The surface this nanobody covers is a stretch of strands and neighboring loops, where exposed hydrophobic side chains and open backbone groups lie among charged residues. It belongs to a DUF4265 domain-containing protein from Chitinophaga, possibly one domain of a longer chain. The structures here are models, so every effect on binding is a prediction rather than a measurement.

Target sequence: MWALIIDKEKGYYKIDNIPFYAPMIASDDIVYAEYDETEERLTYRRTIEVSGNSTIQVVIMDEAQDIEVLRAIFKDIGCESEGTGGRYFVVEIPAQLEYSTVRIKLEQLKDDGIIDYAEPYLSDNHQY

Starting nanobody: EVQLVESGGGLVQAGGSLRLSCVASGISVDTSFLAWYRQPPGNERDWVATIYRDPTSYADSVKGRFTVSRDNAKNTLYLQMNSLEPEDTATYYCWDTWNKIWGQGTLVTVSS

Predicted starting complex, target first:
């Protein structure tokens, strides 16, 4: 998880990547973090301010598909994404984008046997 | 009602191995979107591995050492942990991504 310093004295940081690993955190959230001596790194403690973005986990079911082609489909409709290894990638849905637009594409690819997906975190902006 | 119950945690020496189990009810592990997470003492839950049908994915910190698998007849998800390090000390949870259900967790302590 990557973060930008917002207020180092208060320990407030802005999440700078799509958090595949933290199912209750979205990109651009402001979080409280502090240095953890055991982990020897800056460690998340709690969310201070939510961005309104949402996170979708996508698994590629059709082994013939190129992950970069699939990621480009979501990029074209306004979503950033990150690969997490193998046949998995994570899609960020920005707060201002209507989830219905993204969900239609997800469902089309699923119906075609190309992907399956999960919605580990849908913000209030993206409830359906 | 979906329930996930982890077991198999305990104390193990560095370099050792341990297999965790997650017994599921209310879902079928062979068709569910499942994951393992871990929470080191005083820290957030960190992703470890995900499995959906055949495809798997692993956190960089555990690749080559941990393997996720399942036994459909026992409706059980496993995490085989090899070459354990003290940094692997955590409470391990299984997670149903579709239903958003956590198990109760099982503690793994790796001594140096």
């Amino acid at each position: 998880m990557w973060a930008l310093i917002i207020d180092k004295e208060k320990g407030y940081y802005k999440i700078d990547n799509i958090p595949f690993y933290a199912p209750m955190i979205a990109s651009d959230d402001i979080v409280y973090a502090e240095y953890d001596e055991t982990e020897e790194r800056l460690t998340y403690r709690r969310t201070i301010e939510v961005s309104g973005n949402s996170t979708i986990q996508v698994v590629i079911m059709d082994e013939a598909q190129d992950i970069e082609v699939l990621r480009a489909i979501f990029k074209d409709i306004g979503c950033e994404s990150e690969g997490t290894g193998g046949r998995y990638f994570v899609v960020e849905i920005p707060a201002q984008l209507e989830y219905s637009t993204v969900r239609i594409k997800l469902e089309q690819l699923k119906d075609d046997g190309i992907i399956d997906y999960a919605e580990p975190y849908l913000s209030d902006n993206h409830q359906y | 009602e979906v329930q996930l119950v982890e077991s198999g945690g305990g104390l193990v020496q560095a370099g050792g191995s341990l297999r965790l189990s997650c017994v599921a009810s209310g879902i079928s592990v062979d068709t569910s979107f499942l994951a393992w997470y871990r929470q080191p003492p005083g820290n957030e839950r960190d992703w470890v591995a995900t499995i959906y049908r055949d495809p798997t994915s692993y956190a960089d910190s555990v690749k080559g050492r941990f393997t996720v698998s399942r036994d459909n007849a026992k409706n059980t998800l496993y995490l085989q942990m090899n070459s354990l390090e003290p940094e692997d000390t955590a409470t391990y949870y299984c997670w149903d991504t579709w239903n958003k259900i956590w198990g109760q967790g099982t503690l793994v302590t790796v001594s140096s």

Numbering runs sequentially along each chain, with no antibody scheme, and all substitutions are in the binder. At the outset, CDR1 and CDR2 lie against the target's V59, M61, Y88 and nearby residues, CDR3 follows its Y117 to P120, and the framework covers its F20, Y21 and P23.

What does P55W+K100N do to the starting design? In CDR2, P55 touches the target's V59, R87 and Y88; in CDR3, K100 rests on its P120 and hydrogen-bonds to its E119 backbone.

Result: The mutant is a far poorer predicted binder, with no reliable placement on the target. Tryptophan may be too bulky, or asparagine too short to reach E119.

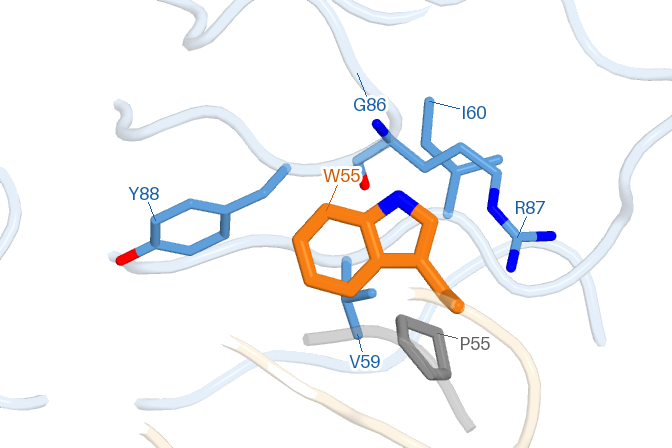
P55W near the target's V59, R87 and Y88, with the old side chain gray, the new one orange and target residues blue. Throughout, dashed lines are the polar contacts of just the one model drawn; only those that persist from model to model count as bonds in the text.

How does Y52H+R53H+P55I fare, all within CDR2? Y52 lies against the target's V59 and M61 and hydrogen-bonds to D116 and Y88, R53 touches M61, and P55 meets V59, R87 and Y88.

Result: This mutant is expected to be a stronger binder and becomes the running best. H52 keeps the D116 bond, H53 stays on M61, and I55 adds contact with that methionine, although the backbone bonds to Y88 drop out. Better hydrophobic packing may explain the gain, but the substitutions share the credit.

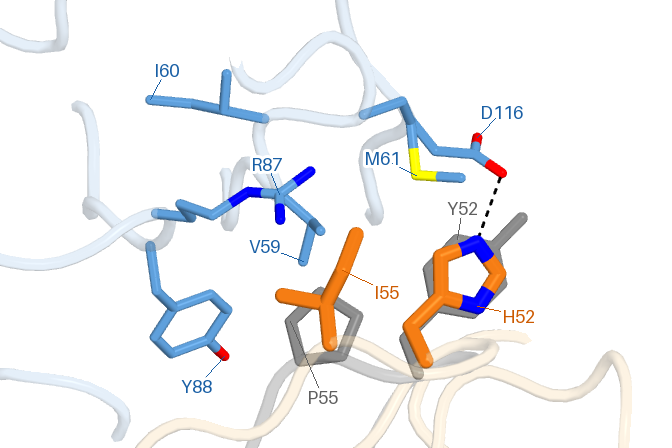
Y52H and P55I beside the target's V59, M61, Y88 and D116.

What about I55W+W95V+K100L? I55 sits on the target's V59, M61 and R87, W95 in CDR3 on its P23, and K100 on its E119 and P120.

Result: A much weaker binder is expected, and no dependable pose emerges. Valine offers proline no aromatic face, leucine's side chain cannot hydrogen-bond, and W55 may crowd its neighbors.

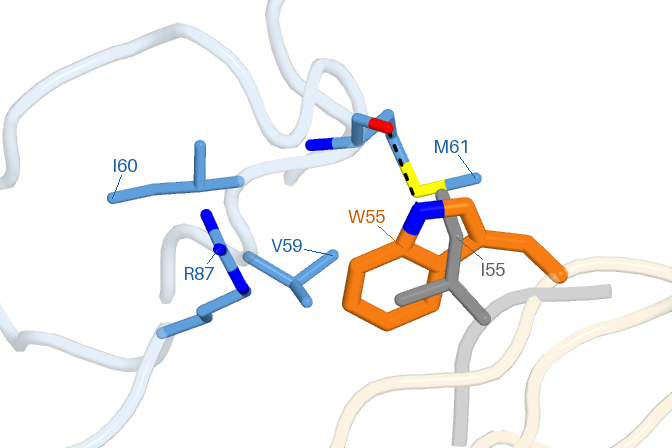
I55W with the target's V59, M61 and R87.

Where does S57G+T97V+K100N lead? S57 in CDR2 touches the target's Y88, T97 in CDR3 touches A118, and K100 bonds to the E119 backbone.

Result: The predicted binder is far poorer, its position uncertain. Valine preserves threonine's shape without its hydroxyl, and asparagine lacks lysine's reach and charge; either loss could matter.

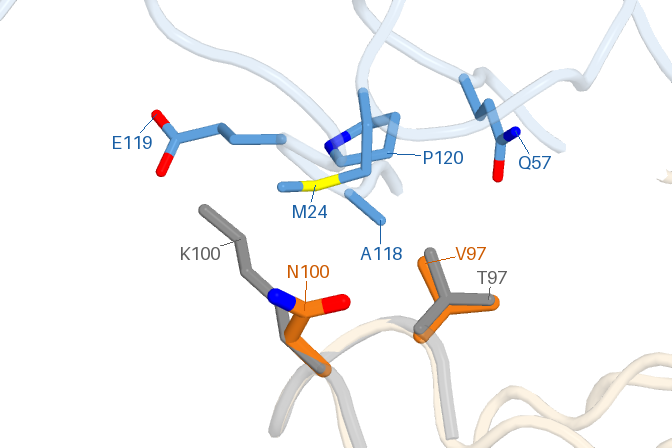
K100N and T97V, laid onto the earlier pose, near the target's A118, E119 and P120.

What happens with S32G+W98F? S32 in CDR1 has no lasting target contact, while W98 in CDR3 leans on the target's D116 and A118 and hydrogen-bonds to its Y117 backbone.

Result: The mutant is a better predicted binder, and both substitutions join the running best. F98 keeps only A118 and G32 stays clear of the target, yet the binder's H52 and I55 now make backbone hydrogen bonds to the target's Y88. Perhaps a smaller ring or a more flexible CDR1 lets CDR2 settle, offsetting the lost contacts.

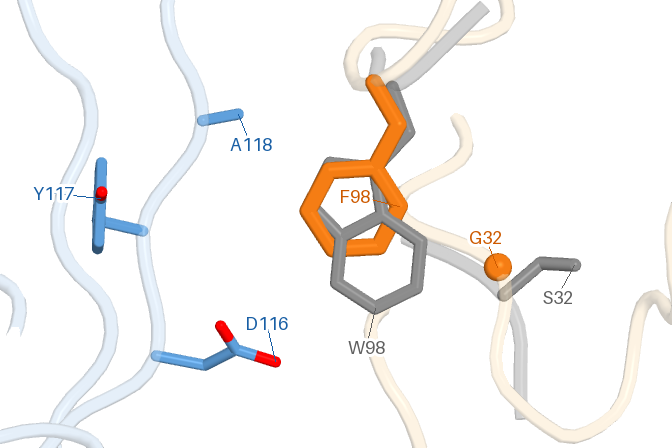
W98F and S32G, with the target's D116, Y117 and A118.

How does the interface respond to F33Y+F98D? F33 in CDR1 nestles among the target's Q57, V59, Y88, Y117 and A118, and F98 also touches A118.

Result: This is expected to be a much weaker binder, without a trustworthy pose. The added hydroxyl may not fit the enclosed site, and aspartate could be repelled by the target's D116.

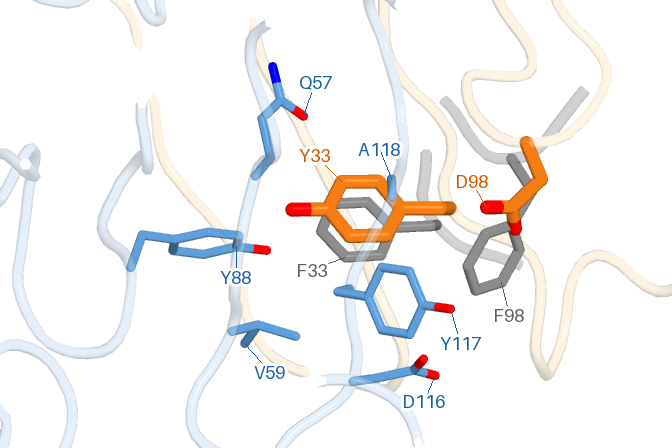
F33Y and F98D near the target's V59, Y88, D116 and A118.

What follows from T50N+I51L+S57G in CDR2? T50 and S57 both rest against the target's Y88, which I51 only grazes.

Result: A stronger binder is expected, so all three enter the running best. N50 still meets Y88, while L51 and G57 only brush it. The contacts do not explain the gain, but evidently G57 can be tolerated.

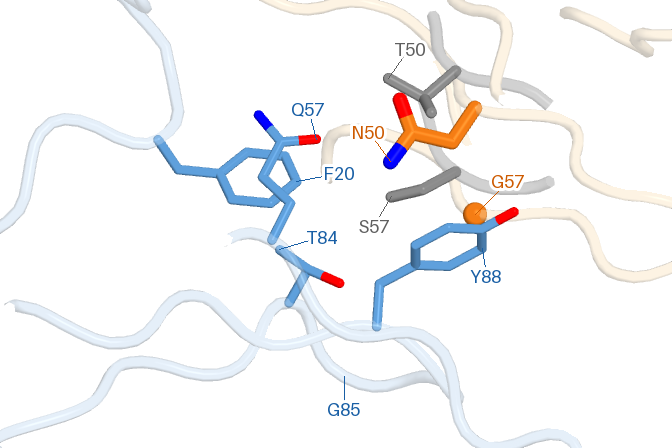
T50N and S57G beside the target's T84, G85 and Y88.

What comes of I55Q+T97L+K100S? I55 covers the target's V59, M61, R87 and Y88, T97 lies on A118 and P120, and K100 reaches E119.

Result: The mutant is a far poorer predicted binder and finds no convincing pose. Glutamine brings a polar group to a largely hydrophobic patch, while both CDR3 changes may loosen the hold around P120.

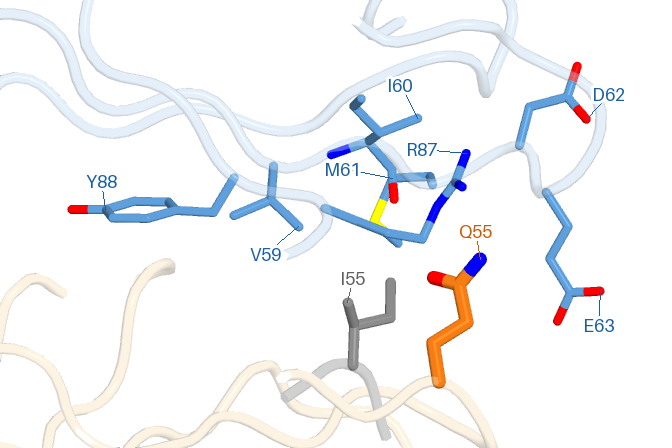
I55Q with the target's V59, M61, R87 and Y88.

And F33I+N50R+Y58S? F33 and N50 both contact the target's Y88, F33 also reaching V59 and A118, while Y58 in CDR2 skims T84.

Result: Here the prediction is a much weaker binder whose placement is unresolved. Isoleucine may underfill the ring's space, and arginine may be too long beside Y88.

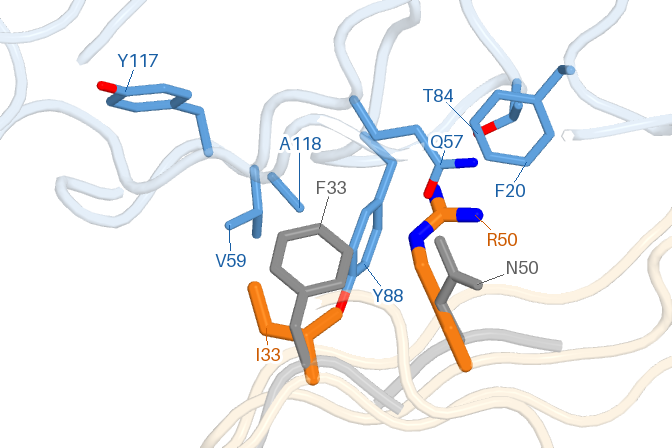
F33I and N50R, superimposed on the earlier pose, near the target's Q57, V59 and Y88.

What do two tryptophans, N50W+F98W, bring? N50 currently touches the target's Y88, and F98 its A118.

Result: They make a far poorer predicted binder. W50 adds contact with V59 and W98 regains the Y117 bond, but the binder's F33 loses the target's Q57 and Y88, and its W47 loses F20. The large rings seem to gain their contacts at their neighbors' expense.

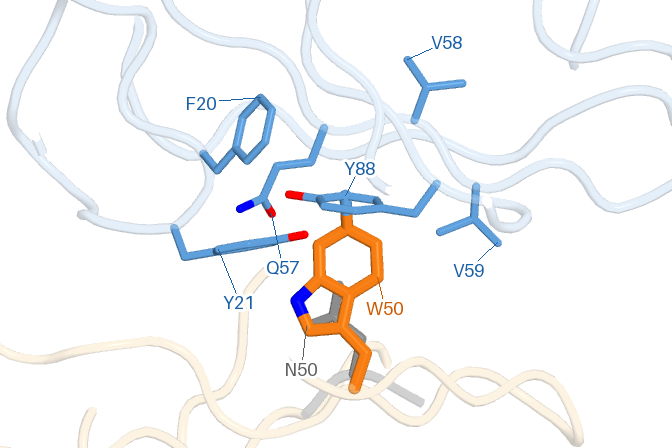
N50W among the target's F20, Q57, V59 and Y88.

How does I55P+T56F turn out? I55 spans the target's V59, M61 and R87 and bonds to Y88 through its backbone; T56, next along CDR2, hardly meets Y88.

Result: The mutant is expected to be a much weaker binder, and its pose is unreliable. Proline was compatible with the starting pose, so the bulky F56 or the changed surroundings may be responsible.

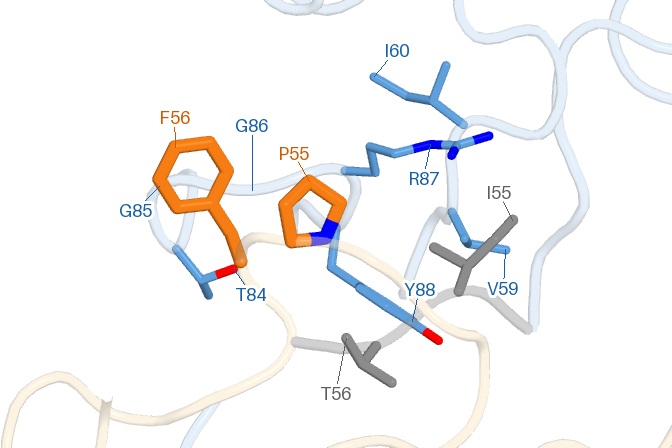
I55P and T56F, placed on the earlier pose, by the target's V59, R87 and Y88.

What is the effect of N50T+I55Y+T97Q? N50 lies on the target's Y88, I55 on the patch around V59 and M61, and T97 on A118 and P120.

Result: The outcome is a far poorer predicted binder with no settled orientation. T50 served in earlier designs, so suspicion falls more on the larger side chains at 55 and 97.

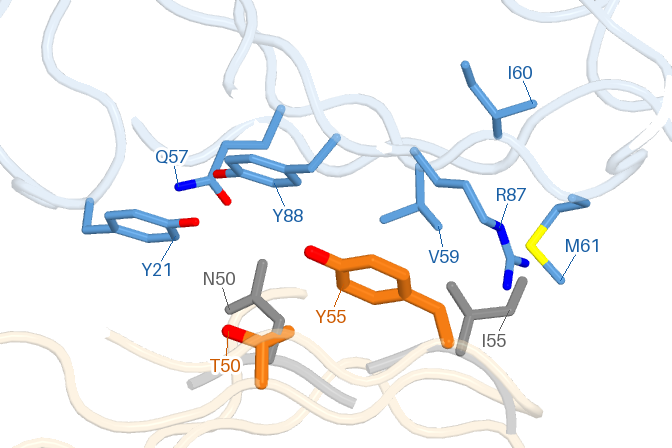
I55Y and N50T with the target's V59, M61, R87 and Y88.

What about L51G+T56I+T97W? L51 and T56 make only glancing contact with the target's Y88, whereas T97 sits against A118 and P120.

Result: A much weaker binder is expected, with no credible pose. Tryptophan may overfill threonine's place, and glycine may deprive CDR2 of internal support.

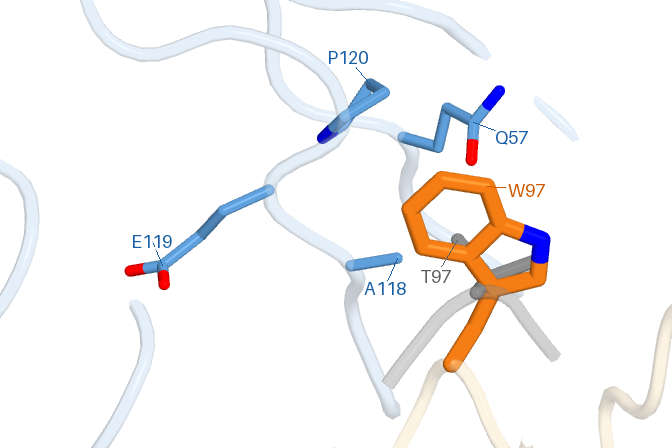
T97W beside the target's A118, E119 and P120.

How does F33I+L51K+F98P compare? Both phenylalanines touch the target's A118, F33 also meeting V59 and Y88, and L51 just brushes Y88.

Result: It is a far poorer predicted binder that cannot be placed with confidence. Losing both rings probably weakens the packing, and proline may also distort CDR3.

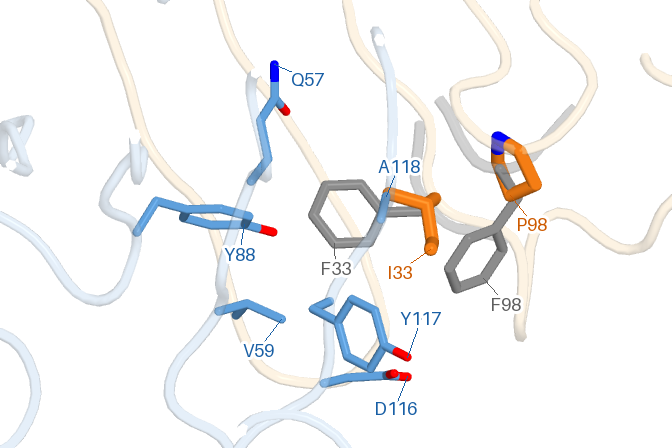
F33I and F98P, overlaid on the earlier pose, near the target's V59, Y88 and A118.

What do the chemically modest changes I55L+Y58F+F98M do? I55 touches the target's V59, M61, R87 and Y88, Y58 grazes T84, and F98 rests on A118.

Result: The mutant is expected to be a much weaker binder. L55 keeps the backbone bond to Y88 but loses M61, M98 stays on A118, and F58 has no stable contact. The binder's F33 also trades the target's Q57 and Y88 for D116, suggesting that side-chain shape matters as well as hydrophobicity.

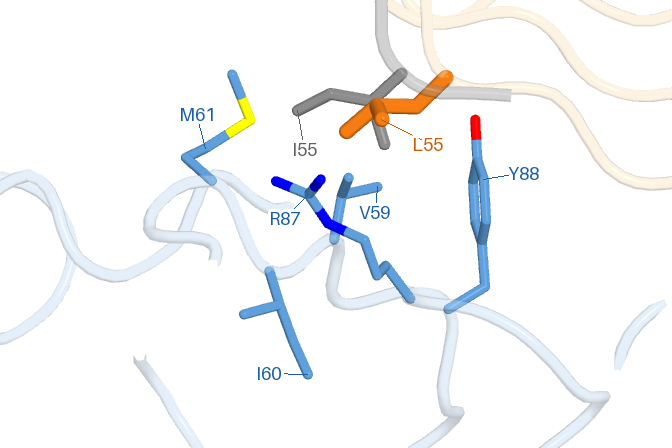
I55L with the target's V59, M61, R87 and Y88.

What happens with N50P+L51F+F98L? N50 contacts the target's Y88, L51 skims it, and F98 touches A118.

Result: This is a far poorer predicted binder. The new residues keep the same partners, but the binder's F33 again leaves the target's Q57 and Y88, and its W47 loses T84. The cost may lie in these indirect shifts.

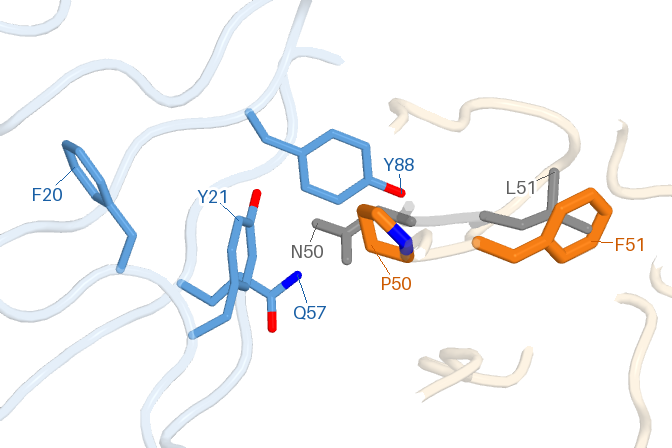
N50P and L51F near the target's F20, Q57 and Y88.

The best design overall carries S32G+T50N+I51L+Y52H+R53H+P55I+S57G+W98F. It is a far better predicted binder than the start, and its interface is modeled with confidence.

Final sequence: EVQLVESGGGLVQAGGSLRLSCVASGISVDTGFLAWYRQPPGNERDWVANLHHDITGYADSVKGRFTVSRDNAKNTLYLQMNSLEPEDTATYYCWDTFNKIWGQGTLVTVSS

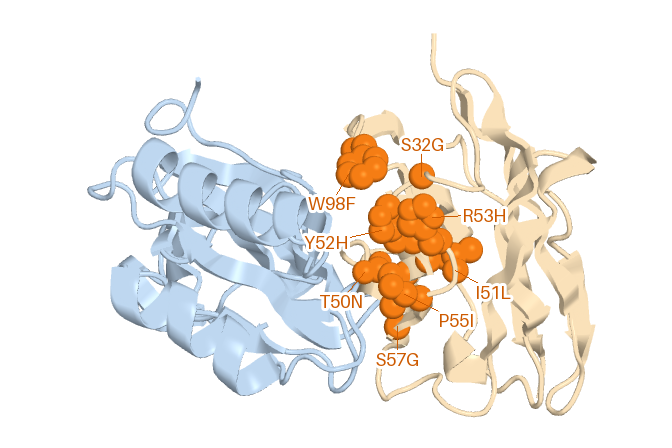
The final complex, with the target pale blue, the binder pale orange and side chains that differ from the start as orange spheres.

So what does this target want? The predictions favor phenylalanine at binder position 33, seated among the target's Q57, V59, Y88, Y117 and A118. In CDR2 they favor a compact polar residue at 50 against Y88, histidines at 52 and 53 on M61 with H52 bonding to D116, and isoleucine at 55 across V59 and M61. In CDR3 they favor a small threonine at 97, phenylalanine at 98 on A118, and lysine at 100 reaching the E119 backbone. The binder's aromatic Y37, W47, W95 and W102 cover the target's loop around F20, Y21 and P23.

The predictions argue against bulky residues at 50, 55 and 97, against replacing F33, T97 or K100, and against changes that draw F33 away from Y88. Because every mutant combines substitutions, each preference remains an inference about its position.